Mutating a minibinder against a polysaccharide deacetylase family protein

The target is a polysaccharide deacetylase family protein, with this sequence: MKFFWSFLLLSVTVWADAHIFIYHRFNDDRYPSTNTSLQELRYEFEYFKRNGYEVVPLEKLVQALRAKETIPDNWVVLTIDDNYKSFYRHGLALFKEYGYAFTMFVYVDATEQKYGDYMSWDELKELAKYGSLAFHSMHHPHMTELSDDALKKDFDEGLALFEKRLGIKPRYFSYPFGEFSPRVKAIAESYGFEAILNQNMGAVASFSDPLDLDRSALVGKSDLNAFLKYKALEATWIEPQYLLKDAKVGTLHVKANTSATKGGLYISGFGYQELELQEGVFQANITKILTKERTRLIVSVGNKISTKLLVKDNYGTK

The starting minibinder is: MRRRRRFTRRERRERRKDFEIDESAFEAAFEALEFLGQQTGNYKKYEKLFEEFLKLFKEWLKRRRR

Modelled complex:
Amino acid sequence: MKFFWSFLLLSVTVWADAHIFIYHRFNDDRYPSTNTSLQELRYEFEYFKRNGYEVVPLEKLVQALRAKETIPDNWVVLTIDDNYKSFYRHGLALFKEYGYAFTMFVYVDATEQKYGDYMSWDELKELAKYGSLAFHSMHHPHMTELSDDALKKDFDEGLALFEKRLGIKPRYFSYPFGEFSPRVKAIAESYGFEAILNQNMGAVASFSDPLDLDRSALVGKSDLNAFLKYKALEATWIEPQYLLKDAKVGTLHVKANTSATKGGLYISGFGYQELELQEGVFQANITKILTKERTRLIVSVGNKISTKLLVKDNYGTK
Amino acid sequence: MRRRRRFTRRERRERRKDFEIDESAFEAAFEALEFLGQQTGNYKKYEKLFEEFLKLFKEWLKRRRR
């Protein structure tokens, strides 16, 4: 009798904030670090369905952000980087089965040069019947290694070819490798995109910058449920902004909208530490020498996070 | 026979790019798992996922030619 009444209890999902996810390859075990199997993809789509998440087009989220409207906590946006043929062959059918919108970020030269693992222009045009197409550079460069002129050339050539082949101007851009510095960001913004997306774990709320939208990568054994439980921390990253020439971080200075007196700092390669906060300020002297090309920092207060990826900028002037 | 296994200059650039993309995406996912484990204190769960990711990545590196 007690066991019978347990069947009448409804499960209640507590949504955190909206989220954007990244996929790369589908059902292609040659590349296990970027692959999502069809079984894994179906599990994730069923999880969204059973827990009351609404998968919406990126356009809808961006429109709401730019109009400064309330962002529903249950919104999920699905994106794919790098126009791999495995999406066309394997992943697309499942998106169509669930009626789930997507945005493909197109690495232009891979399709133009007919690289074997990438979609053709005709396949991308077919894809556009079910989702949207956006810009992911001409050559997929490490943008922080390029001069301003070389960087602008990549944007100019890629955008021109994208429009020539597809008949549309892309409204959105995502950074190759998720790599940018203030210099690269400023140049990307000068091209007038309606949104720009990174590769930093996080969520999206009404205060989020549409020109720096967080996306959580879903690869292999990712923990989808854990990602969905995080909220965006409203924060201003004063220091650091990019990786210094001597590979030192130096000073951390982040101002967050919080009354909490304790927070966390994670530094990739060095781990997580608790910090005392004064009026929402994360401040520390960091004497570590960073040897990696990319270093991820995450500041947190409970389930609210803000993420910064530090990349060496060969042309940085600060 | 050896010539059949050599990659062209274009093919080598394509493969290097794919490796770099794979490494970047792996780092993003792995570092998120590391943060989750350390921030929540649920080390056993995320340690296992981390070990699985590393195993797959190392296996992939071993299968790369040149």
């Amino acid at each position: 009798m007690k066991f019978f009444w347990s069947f009448l209890l409804l499960s209640v999902t507590v949504w955190a904030d909206a989220h954007i996810f990244i996929y790369h390859r589908f059902n292609d075990d040659r590349y296990p670090s970027t692959n999502t199997s069809l079984q894994e993809l179906r599990y994730e789509f069923e999880y969204f369905k059973r827990n009351g998440y609404e998968v919406v087009p990126l356009e809808k989220l961006v429109q709401a952000l730019r109009a400064k409207e309330t962002i529903p906590d249950n919104w999920v946006v699905l994106t794919i980087d790098d126009n791999y043929k495995s999406f066309y062959r394997h992943g697309l059918a499942l998106f169509k089965e669930y009626g789930y919108a997507f945005t493909m970020f197109v690495y232009v030269d891979a399709t133009e040069q007919k690289y074997g693992d990438y979609m053709s222009w005709d396949e991308l045009k077919e894809l556009a019947k079910y989702g949207s197409l956006a810009f992911h550079s001409m050559h997929h460069p490490h943008m922080t290694e390029l001069s301003d002129d070389a960087l602008k050339k990549d944007f100019d050539e890629g955008l021109a070819l994208f429009e020539k082949r597809l008949g549309i101007k892309p409204r959105y851009f995502s950074y190759p490798f998720g790599e940018f510095s203030p210099r690269v960001k400023a140049i990307a913004e000068s091209y007038g995109f309606e949104a720009i997306l990174n590769q930093n774990m996080g969520a999206v709320a009404s205060f989020s910058d549409p020109l720096d939208l967080d996306r959580s990568a879903l690869v292999g054994k990712s923990d989808l449920n854990a990602f969905l439980k995080y909220k965006a921390l409203e924060a201003t990253w004063i220091e650091p902004q990019y990786l210094l020439k001597d590979a030192k971080v130096g000073t951390l200075h982040v101002k967050a909208n919080t009354s909490a007196t304790k927070g966390g700092l994670y530094i990739s390669g060095f781990g997580y530490q608790e910090l005392e906060l004064q009026e929402g300020v994360f401040q520390a002297n960091i004497t570590k020498i960073l040897t990696k090309e990319r270093t991820r920092l995450i500041v947190s207060v409970g389930n609210k996070i803000s993420t910064k990826l530090l990349v060496k900028d060969n042309y940085g002037t600060k | 026979m050896r010539r059949r296994r050599r990659f062209t200059r274009r093919e080598r650039r394509e493969r290097r790019k794919d490796f770099e993309i794979d490494e970047s995406a792996f780092e993003a996912a792995f570092e998120a798992l590391e943060f989750l484990g350390q921030q929540t204190g649920n080390y056993k769960k995320y340690e296992k996922l981390f070990e699985e990711f590393l195993k797959l990545f190392k296996e992939w590196l071993k299968r790369r030619r040149r």

All structures and binding effects described here are predicted by computer, and none has been measured.

What does A29Q+E31D do to the starting design? On the binder's first helix, A29 rests against target V219, while E31 touches target Y266 and S268 and forms salt bridges with K292 and R296. The pair is predicted to boost binding and becomes the current lead. Q29 hydrogen bonds to the backbone of target K221, and D31 keeps the R296 bridge while adding a hydrogen bond to Y266. Glutamine may help by reaching polar atoms that alanine cannot, but this round does not separate the mutations.

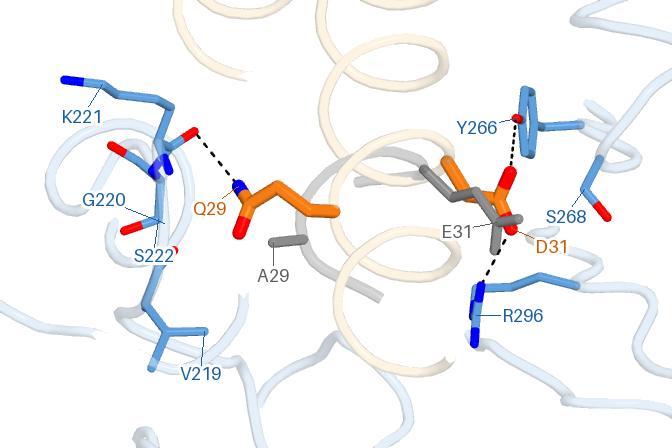
A29Q+E31D near target V219, K221, Y266 and R296, with old side chains in gray, new ones in orange and target residues in blue. The close-ups each come from a single predicted structure, whose polar contacts are dashed; only those that persist from model to model count as bonds in the text.

How does I21G fare? Binder I21, on the first helix, lies against the rings of target H140 and F177. The mutation is predicted to diminish binding and is dropped. Glycine only grazes target T34 and F177. The likely cost is lost nonpolar contact, perhaps compounded by glycine's tendency to loosen a helix.

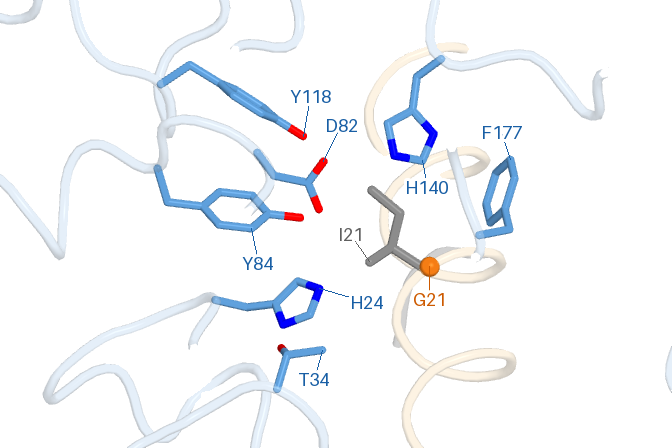
I21G with target T34, H140 and F177.

What about E52D, on the second helix? In the current lead, E52 forms a salt bridge with target K221. Predicted binding is about the same, so the current lead stays. The shorter aspartate hardly reaches K221, suggesting that this bridge contributes little.

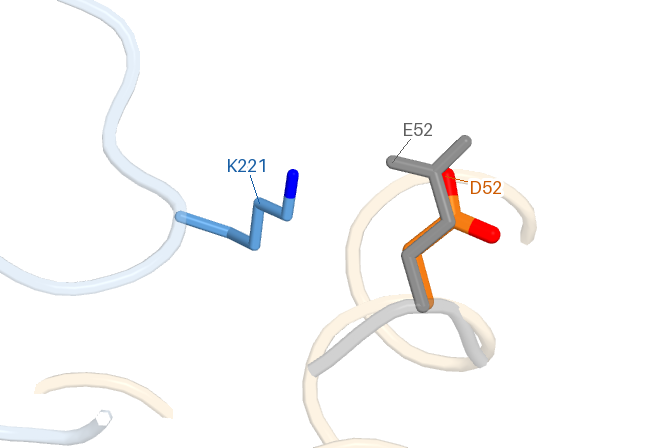
E52D beside target K221.

What happens when that charge is reversed, in F26T+E52K? Binder F26, on the first helix, only brushes target S33, while E52 pairs with target K221. Again predicted binding holds steady, and neither mutation is kept. T26 hydrogen bonds to S33, and K52 lies against K221 with no salt bridge, further evidence that the bridge is dispensable.

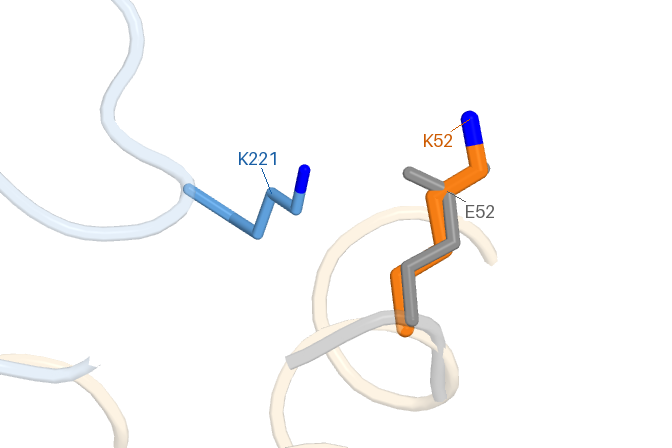
E52K beside target K221.

Does F19L make a difference? The binder's F19 leans from the first helix onto target Y31. The mutation is predicted to leave binding essentially unchanged and is set aside. Leucine makes no consistent contact with the target, so the aromatic contact appears to be peripheral.

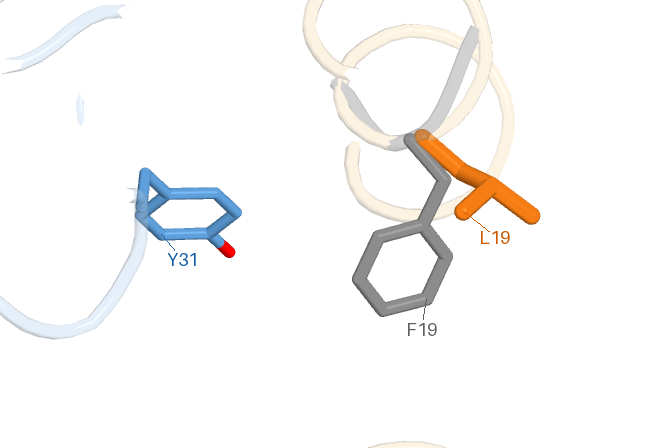
F19L next to target Y31.

What comes of D18G+L36F, both on the first helix? Binder D18 forms a salt bridge with target R25, hydrogen bonds to Y118, touches Y31 and sits near the like-charged D117. Binder L36 nestles among target M201, A226 and Y230. The predicted effect is neutral, and the current lead stands. G18 gives up nearly all of the aspartate's contacts, while F36 keeps leucine's partners and adds target F227. A loss and a gain may cancel, or both may be small.

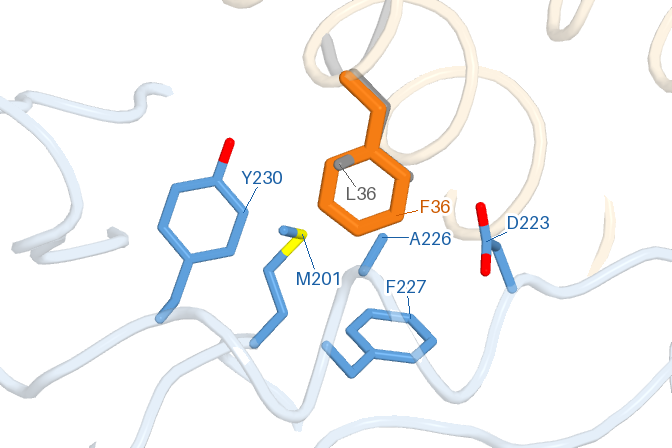
L36F among target M201, A226, F227 and Y230.

How does the design respond to F26L+Y46R? Binder F26 skims target S33, and Y46, on the second helix, rests against target D223 and hydrogen bonds to it. Together the mutations are predicted to diminish binding, so both are discarded. L26 settles against S33, but R46 finds no stable partner, despite a charge that could complement D223. Losing the ring at position 46 is a plausible cause, though it is not tested alone.

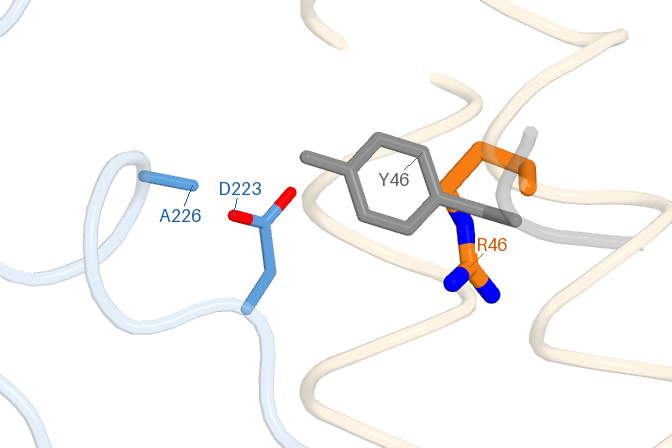
Y46R with target D223 and A226.

Does R13K shift anything? On the binder's first helix, R13 makes only glancing contact with target Q113 and Y115. There is little change in predicted binding, and arginine stays. Lysine is similarly loose, near target D109 and Y115, as might be expected at the edge of an interface.

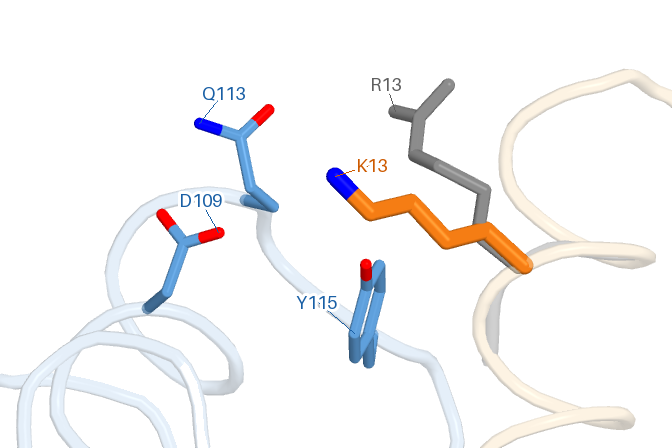
R13K with target D109, Q113 and Y115.

What is the effect of E14R+F35Q, both on the first helix? Binder E14 touches target Y115 and Y118 and hydrogen bonds to the backbone of G116 and D117, close to D117's negative charge. Binder F35 is surrounded by target M201, Y230, Y266, Y272, I298 and I305. This pair is predicted to diminish binding sharply and is rejected. The binder can no longer be placed reliably, so its new contacts are unknown. Polar glutamine probably suits the hydrophobic pocket poorly, and arginine cannot accept hydrogen bonds as glutamate does, but either mutation or both could be responsible.

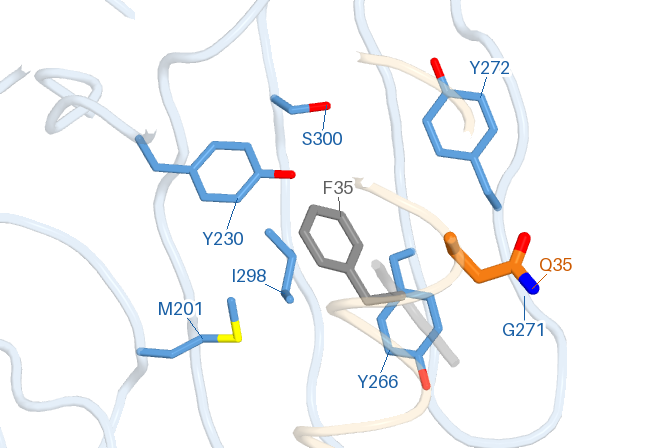
F35Q with target M201, Y230, Y266, Y272 and I298.

What if the acid at position 18 is lengthened, with D18E? Binder D18 engages target R25, Y31 and Y118. The round ends level in predicted binding, leaving the current lead in place. E18 keeps the R25 bridge and the Y118 hydrogen bond, and trades Y31 for a hydrogen bond to target Y84. Either acid seems to fit.

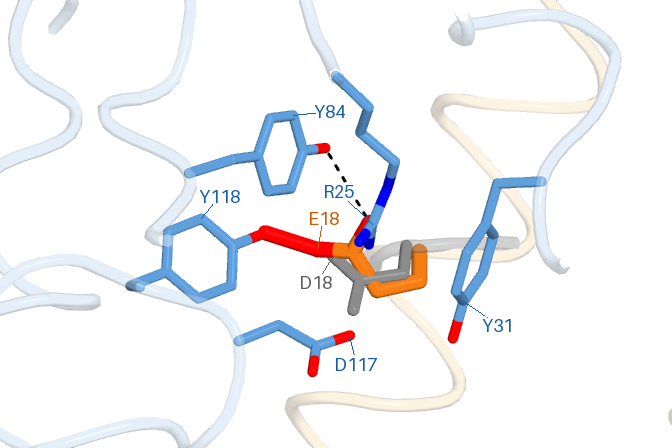
D18E among target R25, Y31, Y84 and Y118.

Where does E34R+Y46F leave the design? Binder E34, on the first helix, lies against target Y266 and hydrogen bonds to it, just as binder Y46 does with target D223. Binding is predicted to stay much the same, and the pair is not carried forward. Both new side chains touch the old partners without those hydrogen bonds, while binder D31 gains one to target S268. Taken with the Y46R round, this suggests that the ring at position 46 matters more than its hydroxyl.

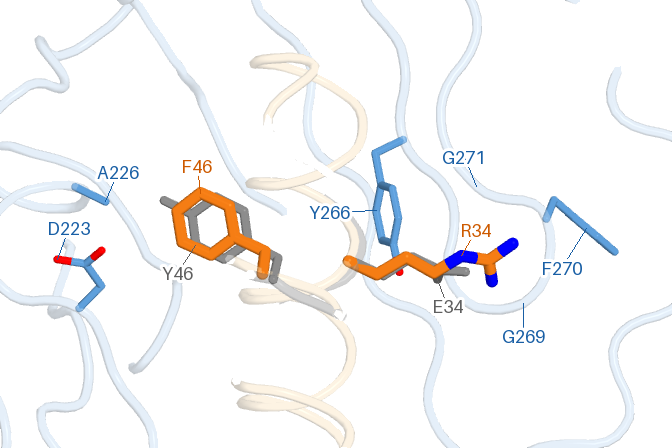
E34R+Y46F with target Y266 and D223.

And E34V+L49Y? Binder E34 has its hydrogen bond to target Y266, while L49, on the second helix, scarcely meets target K221. No real change in binding is predicted, so the current lead remains. V34 still touches Y266, and Y49 spreads across target K221, S222 and D223. The contacts do not explain why that wider footprint brings no net benefit.

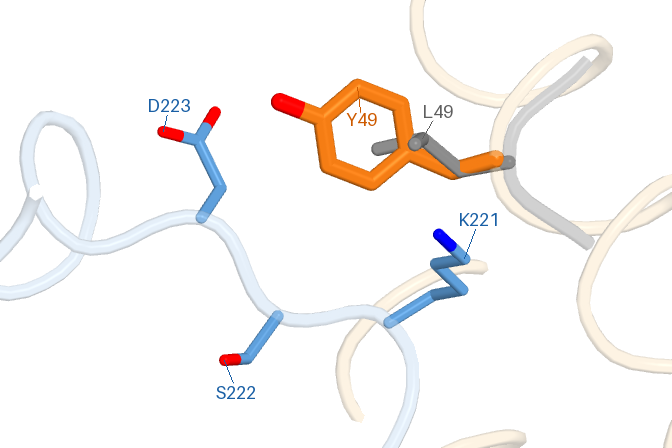
L49Y alongside target K221, S222 and D223.

What does E34D do by itself? It shortens the binder side chain that hydrogen bonds to target Y266. Predicted binding hardly moves, and glutamate is retained. D34 preserves the hydrogen bond, although binder D31 exchanges Y266 for contact with target S268. With arginine, valine and aspartate all appearing in neutral rounds, position 34 looks permissive.

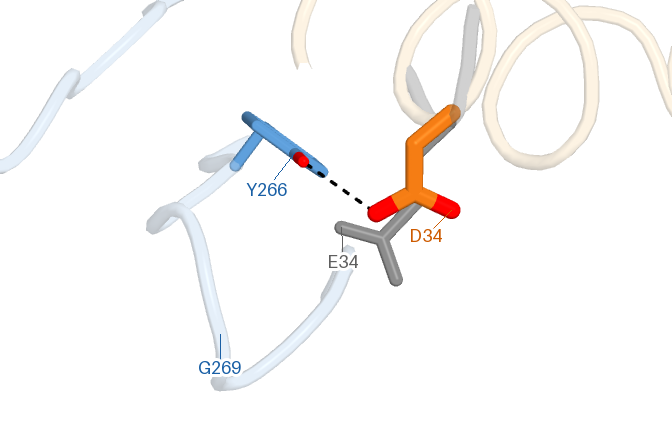
E34D near target Y266 and G269.

How does D22E play out? From the binder's first helix, D22 touches target Y31 and S33 and hydrogen bonds to the backbone and side chains of S33 and T34. The longer acid is predicted to boost binding and joins the current lead. E22 keeps those bonds and also reaches target P32. Farther along the helix, Q29 shifts its hydrogen bonding from the backbone of target K221 to that of A217 and V219, while binder D31 loses its bond to target Y266. The extra methylene may fit the loop better and let the helix settle differently.

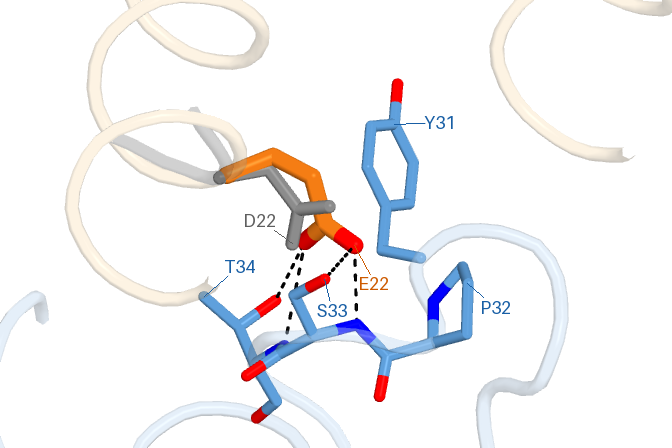
D22E with target Y31, P32, S33 and T34.

What follows from Q39H+W60Y? Binder Q39, on the first helix, touches target Y272 and hydrogen bonds to Y230 and the G302 backbone. Binder W60, on the second, lies against target Y31 and P32 and hydrogen bonds to the R30 backbone. Predicted binding is on a par with the current lead, which is kept. H39 maintains glutamine's bonds, and Y60 holds on to Y31 and P32 without the R30 bond. Both replacements seem to preserve most of the original fit.

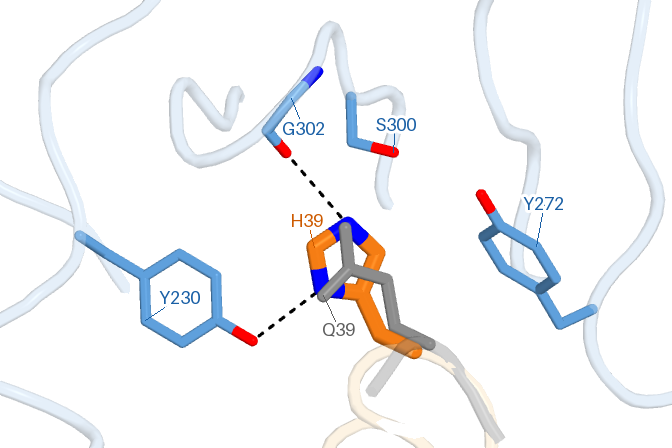
Q39H with target Y230, Y272 and G302.

The best design overall carries D22E+A29Q+E31D and is predicted to boost binding greatly over the start, with a confidently modelled interface. Its sequence is: MRRRRRFTRRERRERRKDFEIEESAFEAQFDALEFLGQQTGNYKKYEKLFEEFLKLFKEWLKRRRR

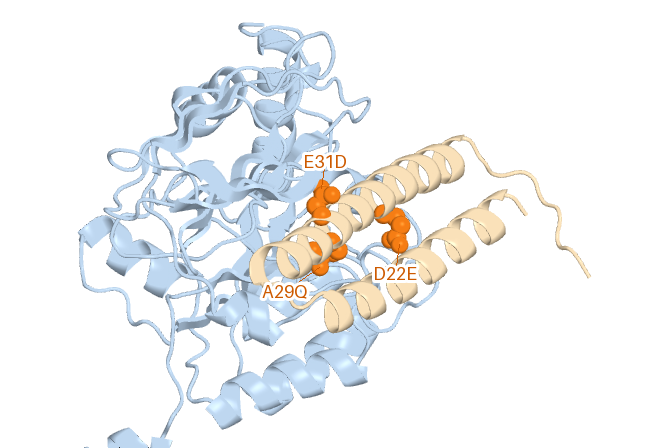
The whole final complex, with the target in pale blue, the binder in pale orange and side chains that differ from the start as orange spheres.

So what does this target want from a binder? The predictions favor a long first helix with nonpolar anchors: I21 against target H140 and F177, F35 in the pocket that includes target M201, Y266 and I298, and leucine or perhaps phenylalanine at position 36. Around them, they favor polar side chains of suitable reach. Glutamate at 22, facing the target loop from Y31 to T34, is the only gain traced to a single mutation. Glutamine at 29, bonding to target backbone, and aspartate at 31, beside target K292 and R296, are favored as a pair.

The predictions also support keeping binder E14 against the target loop around G116, and an aromatic ring at 46 against target D223. Binder positions 13, 18, 19, 34 and 52 appear more forgiving, so a hydrogen bond or salt bridge in a model need not be an important one. The changes to avoid are glycine at 21 and, on evidence from paired mutations only, arginine at 46 or 14 and glutamine in place of F35.